Mutating an antibody against a TIGR03067 domain protein

The target is a TIGR03067 domain-containing protein from Fodinibius: MKYLILLLVCVAVSCQSNDQRLEEGRWIGSLSPMSHPDMENPVAYAVSYNENDELEIILIGPSGDPIQTRKPELKADTLTFSFKEPEEQVFLNCKLVREQSAFSGKCTDMEGKWAQFTMNPPQ

The starting antibody Fv, numbered sequentially along its heavy (H:) and light (L:) chains, is: VH: EVKLVESGGGLVKLGGSLKLSCAASGFTFSSYRMSWVRQTPEKRLELVAAIGRGGSYTYYPDTVKGLFTISRDNAKNTLYLQMSRLKSEDTALYYCTRVDSEGFFFNIIDYWGQGTSVTVSS VL: DIVLTQSTSSLSASLGDRVTITCRASQDIYKNLSWYQQRPDGTVKLLIYYASRLHSGVPSRFSGSGSGTDYSLTITNLEQEDIATYFCQQKDWLRFLTFGGGTKLEIK

Co-folded model of the target and the binder:
């Protein structure tokens, strides 16, 4: 009875933790600049959890080159992470908000310019 | 009317140095990323430097990294390219270019200057 | 790096003609292709961005098309001022900016 209640509490806590967990695998989406929303480019997200159960996200651009994100974190419905664009040497901070099973939001550079990013779950 | 006027080109000896300038007018200079594009004698175009709106973020291809320095003075509406240890392959027509302010990292070059010629001789 | 190939380095046409200039990318560039006009005096202007979008002030006789690796610039009703060299250029969001080799257009 006590261990069953603890299991049910762990399952309930795990369900809320699973509500805060991303499905591992390949997420797909698009990005577009703020002034040119019709300039859509594909982006993929390799989502995993490491041995310490910490979220990892790798961005994969249209050319296939991977970029390790920094400090990926899901709090409630808000996913945050940052990354460095290698050619422009520009640091971007991303804030994506969950809408149903997908995420969308802005990645903003240090000068306040932004692009819209979308992130759809694995199929 | 957007205007970009380059100056400071000329004949320079192998291993020498040269500083190019670009006077900008007709737009809010500090709101735009800027770059330098050169055209070789073979008529090939290549990006040689880019700079962010505030001047802190710069990009150089490996061919000129450590040799060229891009800078800007937003109070004077002026873009610069300092070139050092010049080689014969640096002989080119150098264009000052404006990058669309809303293109993010897609780098749409929307205006070009007239170019200033640099000739490196032995 | 992405290589852009303009297979035709030079072409001639008559006033009033329709001309198509091609640009092939070594891999998919997702319409991140711009076209530039370089006049004989060296002046350079943006014509087209995102494969098909006309830049402000560009005459409607210019148009762009393409996707994937294959792109084209079309000029209709050729005018004397269209004597120029035309360059394609690509930049995707994680790749190094590159230019095509150019196509010189002459009017007979």
């Amino acid at each position: 009875m006590k261990y069953l209640i603890l299991l049910l509490v762990c399952v309930a806590v795990s369900c809320q933790s699973n509500d805060q967990r991303l499905e591992e695998g390949r997420w797909i989406g698009s990005l577009s600049p703020m002034s040119h929303p019709d300039m859509e480019n594909p982006v993929a997200y390799a989502v995993s959890y490491n041995e310490n159960d910490e979220l990892e996200i790798i961005l994969i651009g249209p050319s296939g080159d991977p970029i390790q994100t920094r400090k990926p974190e899901l709090k409630a419905d808000t996913l945050t992470f940052s990354f460095k664009e290698p050619e422009e040497q520009v640091f971007l901070n991303c804030k994506l908000v969950r809408e149903q099973s997908a995420f969308s939001g802005k990645c903003t550079d240090m000068e306040g310019k932004w692009a819209q990013f979308t992130m759809n779950p694995p199929q | 009317e957007v205007k970009l006027v380059e100056s400071g080109g000329g004949l320079v000896k192998l291993g020498g140095s040269l500083k190019l300038s670009c006077a900008a007018s007709g737009f809010t200079f500090s709101s735009y990323r800027m770059s330098w594009v050169r055209q070789t004698p073979e008529k090939r175009l290549e990006l040689v430097a880019a700079i962010g709106r505030g001047g802190s973020y710069t990009y150089y291809p490996d061919t000129v990294k450590g040799l060229f320095t891009i800078s800007r003075d937003n109070a004077k509406n002026t873009l610069y390219l300092q070139m050092s240890r010049l080689k014969s392959e640096d002989t080119a027509l150098y264009y000052c270019t404006r990058v669309d302010s809303e293109g993010f990292f897609f780098n749409i070059i929307d205006y070009w200057g007239q170019g200033t010629s640099v000739t490196v001789s032995s | 790096d992405i290589v852009l190939t303009q297979s035709t380095s030079s072409l001639s046409a008559s006033l009033g003609d329709r001309v198509t200039i091609t640009c092939r990318a070594s891999q998919d560039i997702y319409k991140n292709l711009s076209w530039y006009q370089q006049r004989p005096d060296g002046t350079v202007k943006l014509l087209i961005y995102y494969a098909s979008r006309l830049h402000s002030g560009v005459p409607s006789r210019f148009s762009g098309s393409g996707s994937g690796t294959d792109y084209s610039l079309t000029i209709t009703n050729l005018e004397q001022e269209d004597i120029a060299t035309y360059f394609c250029q690509q930049k995707d969001w994680l790749r190094f900016l590159t230019f095509g080799g150019g196509t010189k257009l002459e009017i007979k």

All structures and binding outcomes here are predictions, with no measurement behind them.

What do H:F104W and L:Y30F do to the starting design? Prediction: the calculation finds little difference. In CDR-H3, tryptophan keeps the phenylalanine's contacts with target L92, K113 and A115 but loses D109 and W114. In CDR-L1, L:F30 still rests against target P42 and P62, though without a hydroxyl it cannot hydrogen-bond to the P62 backbone. The starting design remains the current lead.

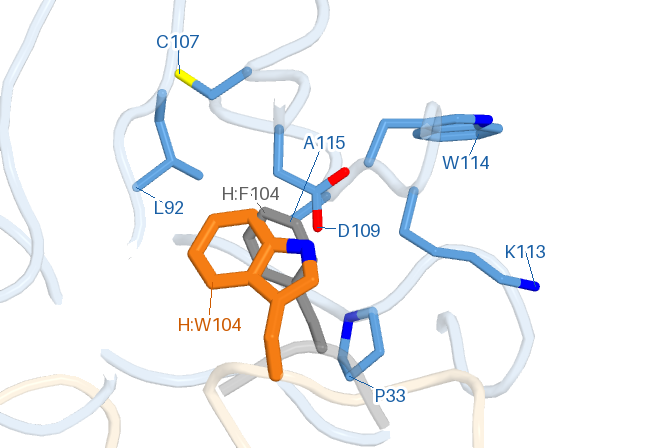
H:F104W near target L92, K113 and A115, with the old side chain gray, the new one orange and target residues blue. Throughout, dashed lines are the polar contacts of just the one model drawn; the description keeps to bonds found in a majority of the models.

What if L:Y30F is paired with L:Y49F? Prediction: this variant is about as likely to bind, by the model, and the lead stays. The hydrogen bond to target P62 goes again, while framework residue L:F49 touches target H36 as the tyrosine did. Both hydroxyls seem dispensable.

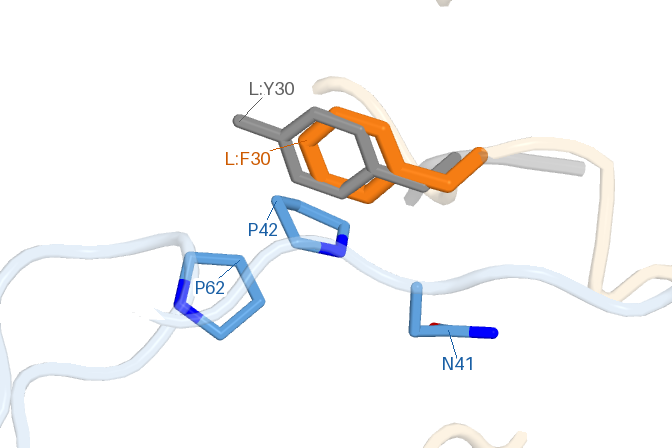
L:Y30F beside target N41, P42 and P62.

How do H:N107S and L:F96P fare? Prediction: they are neither favored nor disfavored, and neither is kept. The shorter serine gives up a hydrogen bond to target E88. Proline, having no amide hydrogen, loses a backbone hydrogen bond from CDR-L3 to target E87, but stays in contact with it.

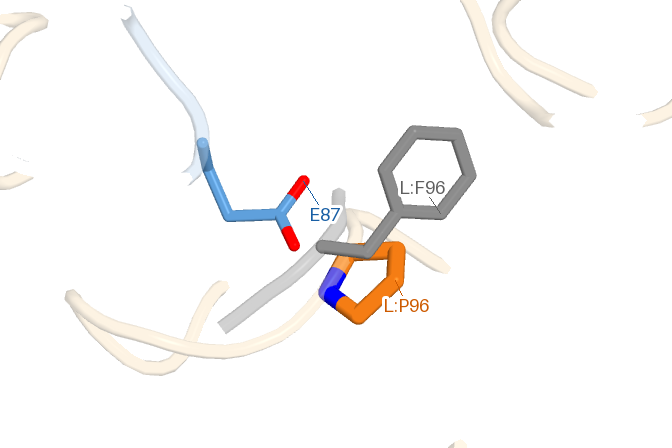
L:F96P next to target E87.

What about H:G103F with L:L94N? Prediction: the variant is a better predicted binder and becomes the current lead. Glycine only grazed target P33, S35 and H36, whereas the new ring lies against H36 and M39. L:N94 keeps target G61 and trades I67 for P86. Filling empty space with a ring plausibly helps, but the mutations arrive together and nearby hydrogen bonds rearrange, so neither can claim the credit.

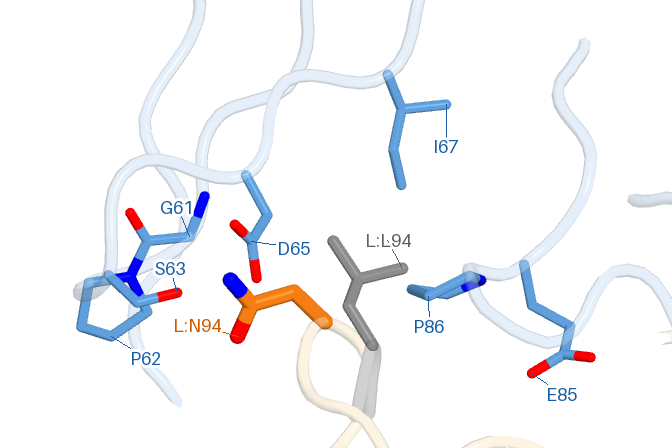
L:L94N among target G61, I67 and P86.

Where do H:F104S and L:R95L take this lead? Prediction: the calculation disfavors them, and both are dropped. The pose shifts, and H:S104 exchanges the ring's contacts with target L92, K113, W114 and A115 for hydrogen bonds to E85 and contact with E87. L:R95 lay against target P62, while leucine only brushes E87. Either mutation, or the shift, could be responsible.

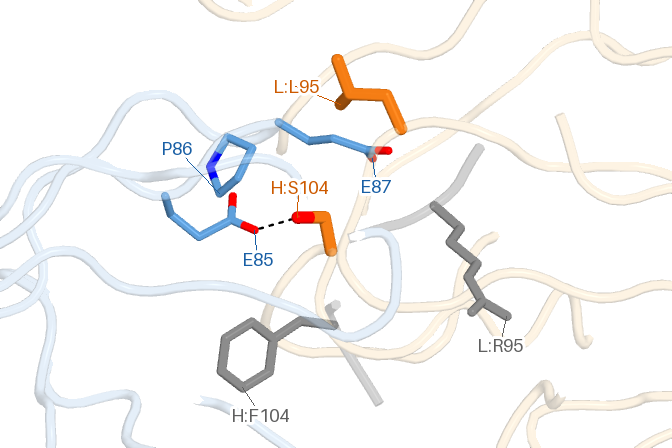
H:F104S and L:R95L near target E85, P86 and E87, with the old binder overlaid on the new pose.

What follows from H:Y57R and H:F105Y? Prediction: binding is less likely, by the model, so the lead stands. In CDR-H2, arginine replaces ring contacts with target E88, Q89 and F91 by touching V90 and hydrogen-bonding to the Q89 backbone. H:Y105 gains a hydrogen bond to target D109 but leaves L31 and A115. Its hydroxyl may draw the ring out of a nonpolar site, though the arginine could also be at fault.

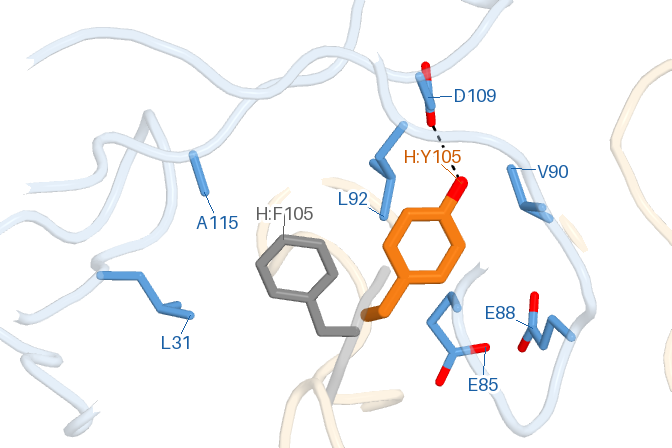
H:F105Y among target L31, E85, L92, D109 and A115.

And H:R33H with L:Y50R? Prediction: this is a far poorer predicted binder, and it is discarded. H:R33 in CDR-H1 lay against target Q89, while histidine scarcely reaches V90. In CDR-L2, L:R50 keeps target M39 but loses the tyrosine's hydrogen bond to the D38 backbone. Removing a positive charge near the target's acidic loop may hurt, but these small contact changes do not explain so large a drop.

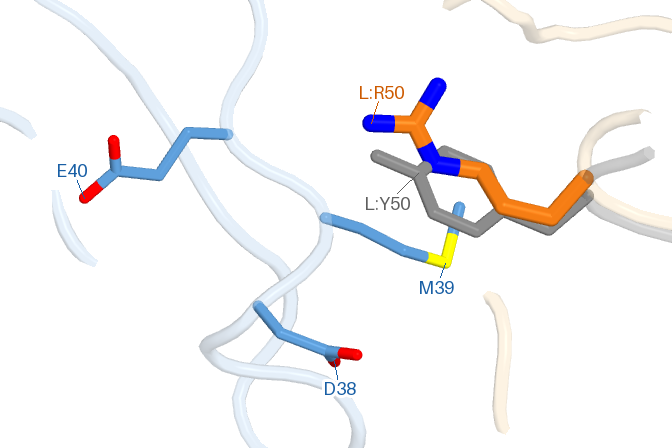
L:Y50R beside target D38, M39 and E40.

What does L:D92L do alone? Prediction: it is favored by the calculation and gives the new current lead. The aspartate in CDR-L3 hardly met target N41, while leucine settles against P62. Elsewhere, L:Q27 and L:R53 gain hydrogen bonds to target S63 and H36, and H:R53 loses its salt bridge to D109. A nonpolar side chain probably suits the proline ring better, and shedding a negative charge may help against this acidic target.

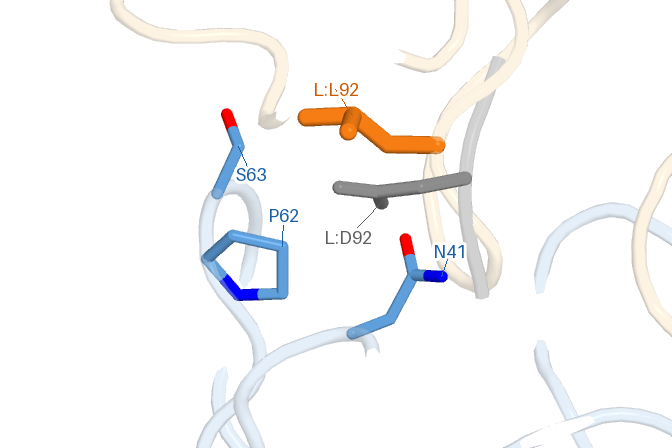
L:D92L near target N41, P62 and S63.

How does the new lead respond to H:Y57P and L:W93L? Prediction: the variant is less likely to bind, by the model, and is set aside. L:W93 spanned target L31, N41, V43, G61, P62 and I67 and hydrogen-bonded to the P42 backbone; leucine retains only P62. The heavy-chain proline touches target M110 instead of V90. Emptying the tryptophan's broad site is the likelier cost, although proline could also distort CDR-H2.

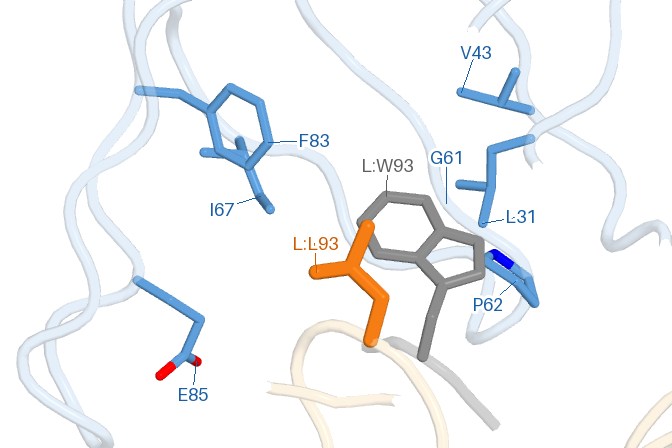
L:W93L among target L31, V43, G61, P62 and I67.

What comes of H:Y57S and H:F104M? Prediction: the calculation rates them about level with the lead, which is retained. Serine meets target Q89 in place of V90. Flexible, nonpolar methionine keeps target L92 and D109, loses V90 and adds K113 and W114. Apparently neither position strictly needs a ring.

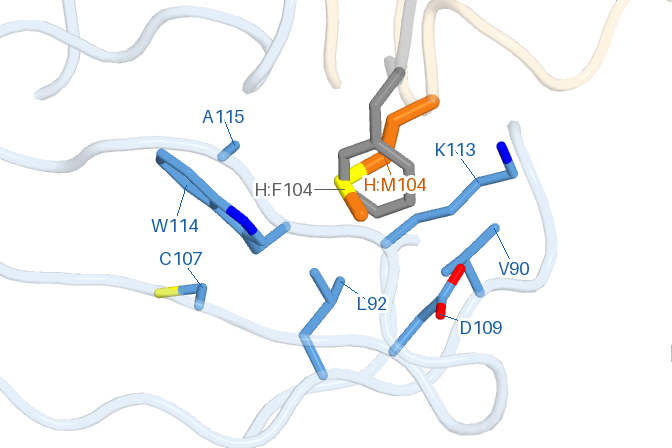
H:F104M near target V90, L92, D109, K113 and W114.

What about H:T58L and L:N94D? Prediction: the chance of binding is essentially unchanged, by the model, and neither is adopted. H:T58 has no lasting contact with the target, nor does its replacement. L:D94 keeps the asparagine's hydrogen bond to the target's S63 backbone, bonds to its side chain too, and touches G61 and P62. Extra contacts need not improve a prediction.

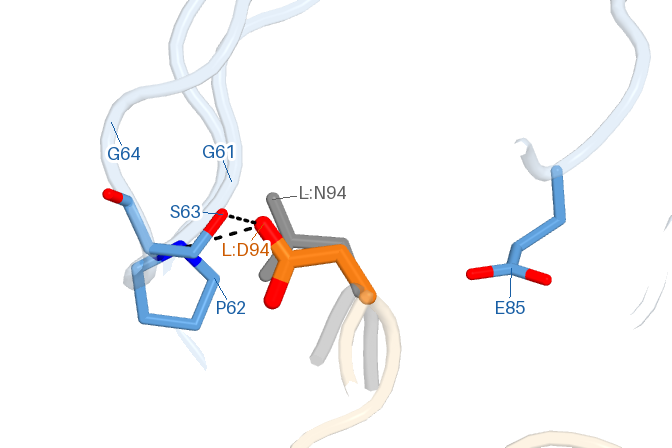
L:N94D beside target G61, P62 and S63.

What does H:N107S do on its own? Prediction: the variant is an equally good predicted binder, and the lead stays. Asparagine's hydrogen bond to target E88 disappears, and serine finds no stable partner. That bond is apparently expendable, or offset by new ones from H:R53 and H:S101 to target E111 and K113.

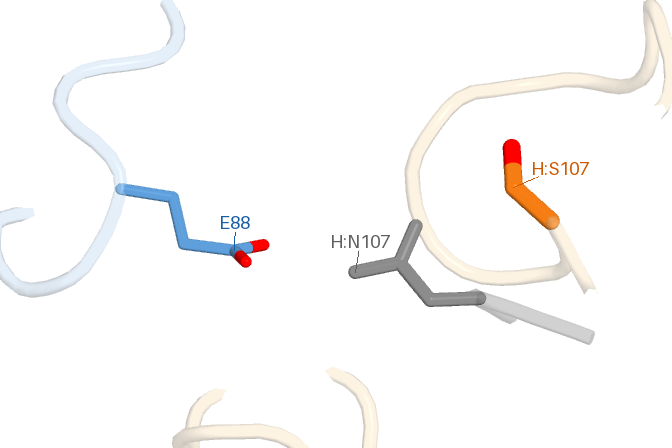
H:N107S near target E88.

What happens with H:D100Y and H:F104S? Prediction: the calculation favors the pair, making this the current lead. H:D100 had no consistent contact, and tyrosine only skims target S35. The pose shifts as H:S104 leaves target V90, L92 and D109 to hydrogen-bond with E85 and touch E87. H:F103 now covers the vacated patch, and H:R33 gains a salt bridge to target E87. The same serine made the same bonds in a disfavored variant, so its value seems to depend on its companions; losing the aspartate's charge may also matter.

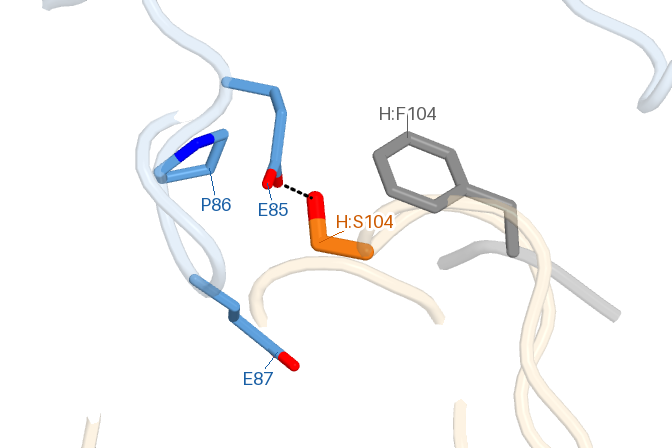
H:F104S near target E85, P86 and E87, with the old binder overlaid on the new pose.

What does H:F103R do here? Prediction: it gives a poorer predicted binder and is not kept. The ring contacted target E85, V90, L92, D109, K113 and W114, while arginine only grazes K113 and W114. The pose moves, and H:R33 loses its salt bridges to target E87 and E88. Despite the nearby acids, this patch seems to prefer a nonpolar ring to a positive charge.

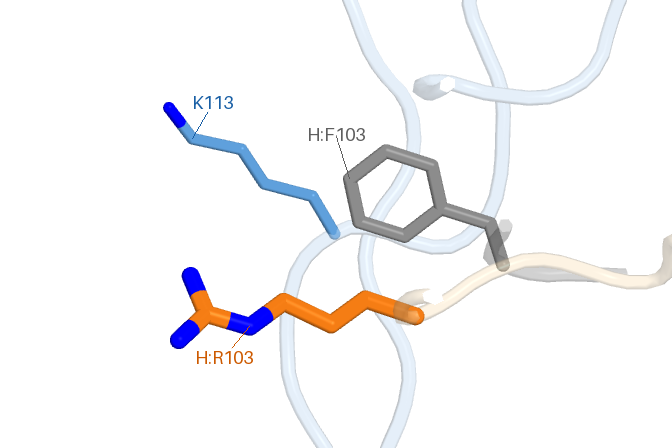
H:F103R near target K113, with the old binder overlaid on the new pose.

The best design overall carries H:D100Y, H:G103F, H:F104S, L:D92L and L:L94N. It is a far better predicted binder than the start, with a confidently modelled interface.

Its sequence is: VH: EVKLVESGGGLVKLGGSLKLSCAASGFTFSSYRMSWVRQTPEKRLELVAAIGRGGSYTYYPDTVKGLFTISRDNAKNTLYLQMSRLKSEDTALYYCTRVYSEFSFFNIIDYWGQGTSVTVSS VL: DIVLTQSTSSLSASLGDRVTITCRASQDIYKNLSWYQQRPDGTVKLLIYYASRLHSGVPSRFSGSGSGTDYSLTITNLEQEDIATYFCQQKLWNRFLTFGGGTKLEIK

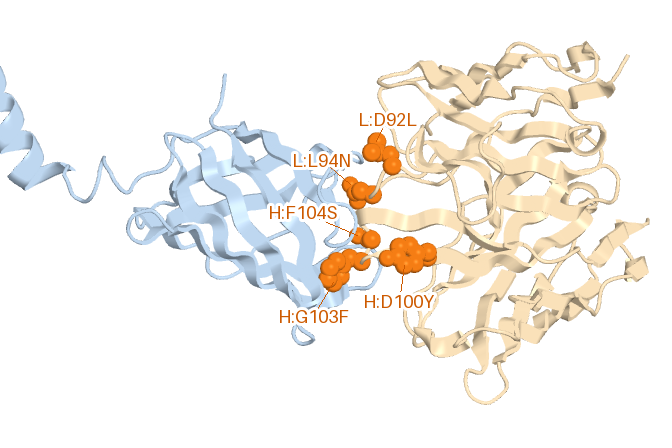
The whole final complex, with the target pale blue, the binder pale orange and the mutated side chains as orange spheres.

So what does this target want? The predictions favor large hydrophobic side chains on its nonpolar patches: H:F103 over target V90, L92 and W114, H:F105 against L31, F83 and F117, L:W93 between V43, P62 and I67, and L:L92 against P62. Polar partners surround them in the final model, with H:R33 and L:K91 pairing with target E87, H:S104 bonding to E85 and L:N94 to S63. The small serine at H:104 is favored only in combination, while the hydroxyls of L:Y30 and L:Y49 and the amide of H:N107 appear optional.

The calculation disfavors arginine at H:103 and prefers leucine to aspartate at L:92. On the weaker evidence of paired mutations, it also argues against shrinking L:W93, adding a hydroxyl to H:F105, or replacing H:R33, L:Y50 or L:R95.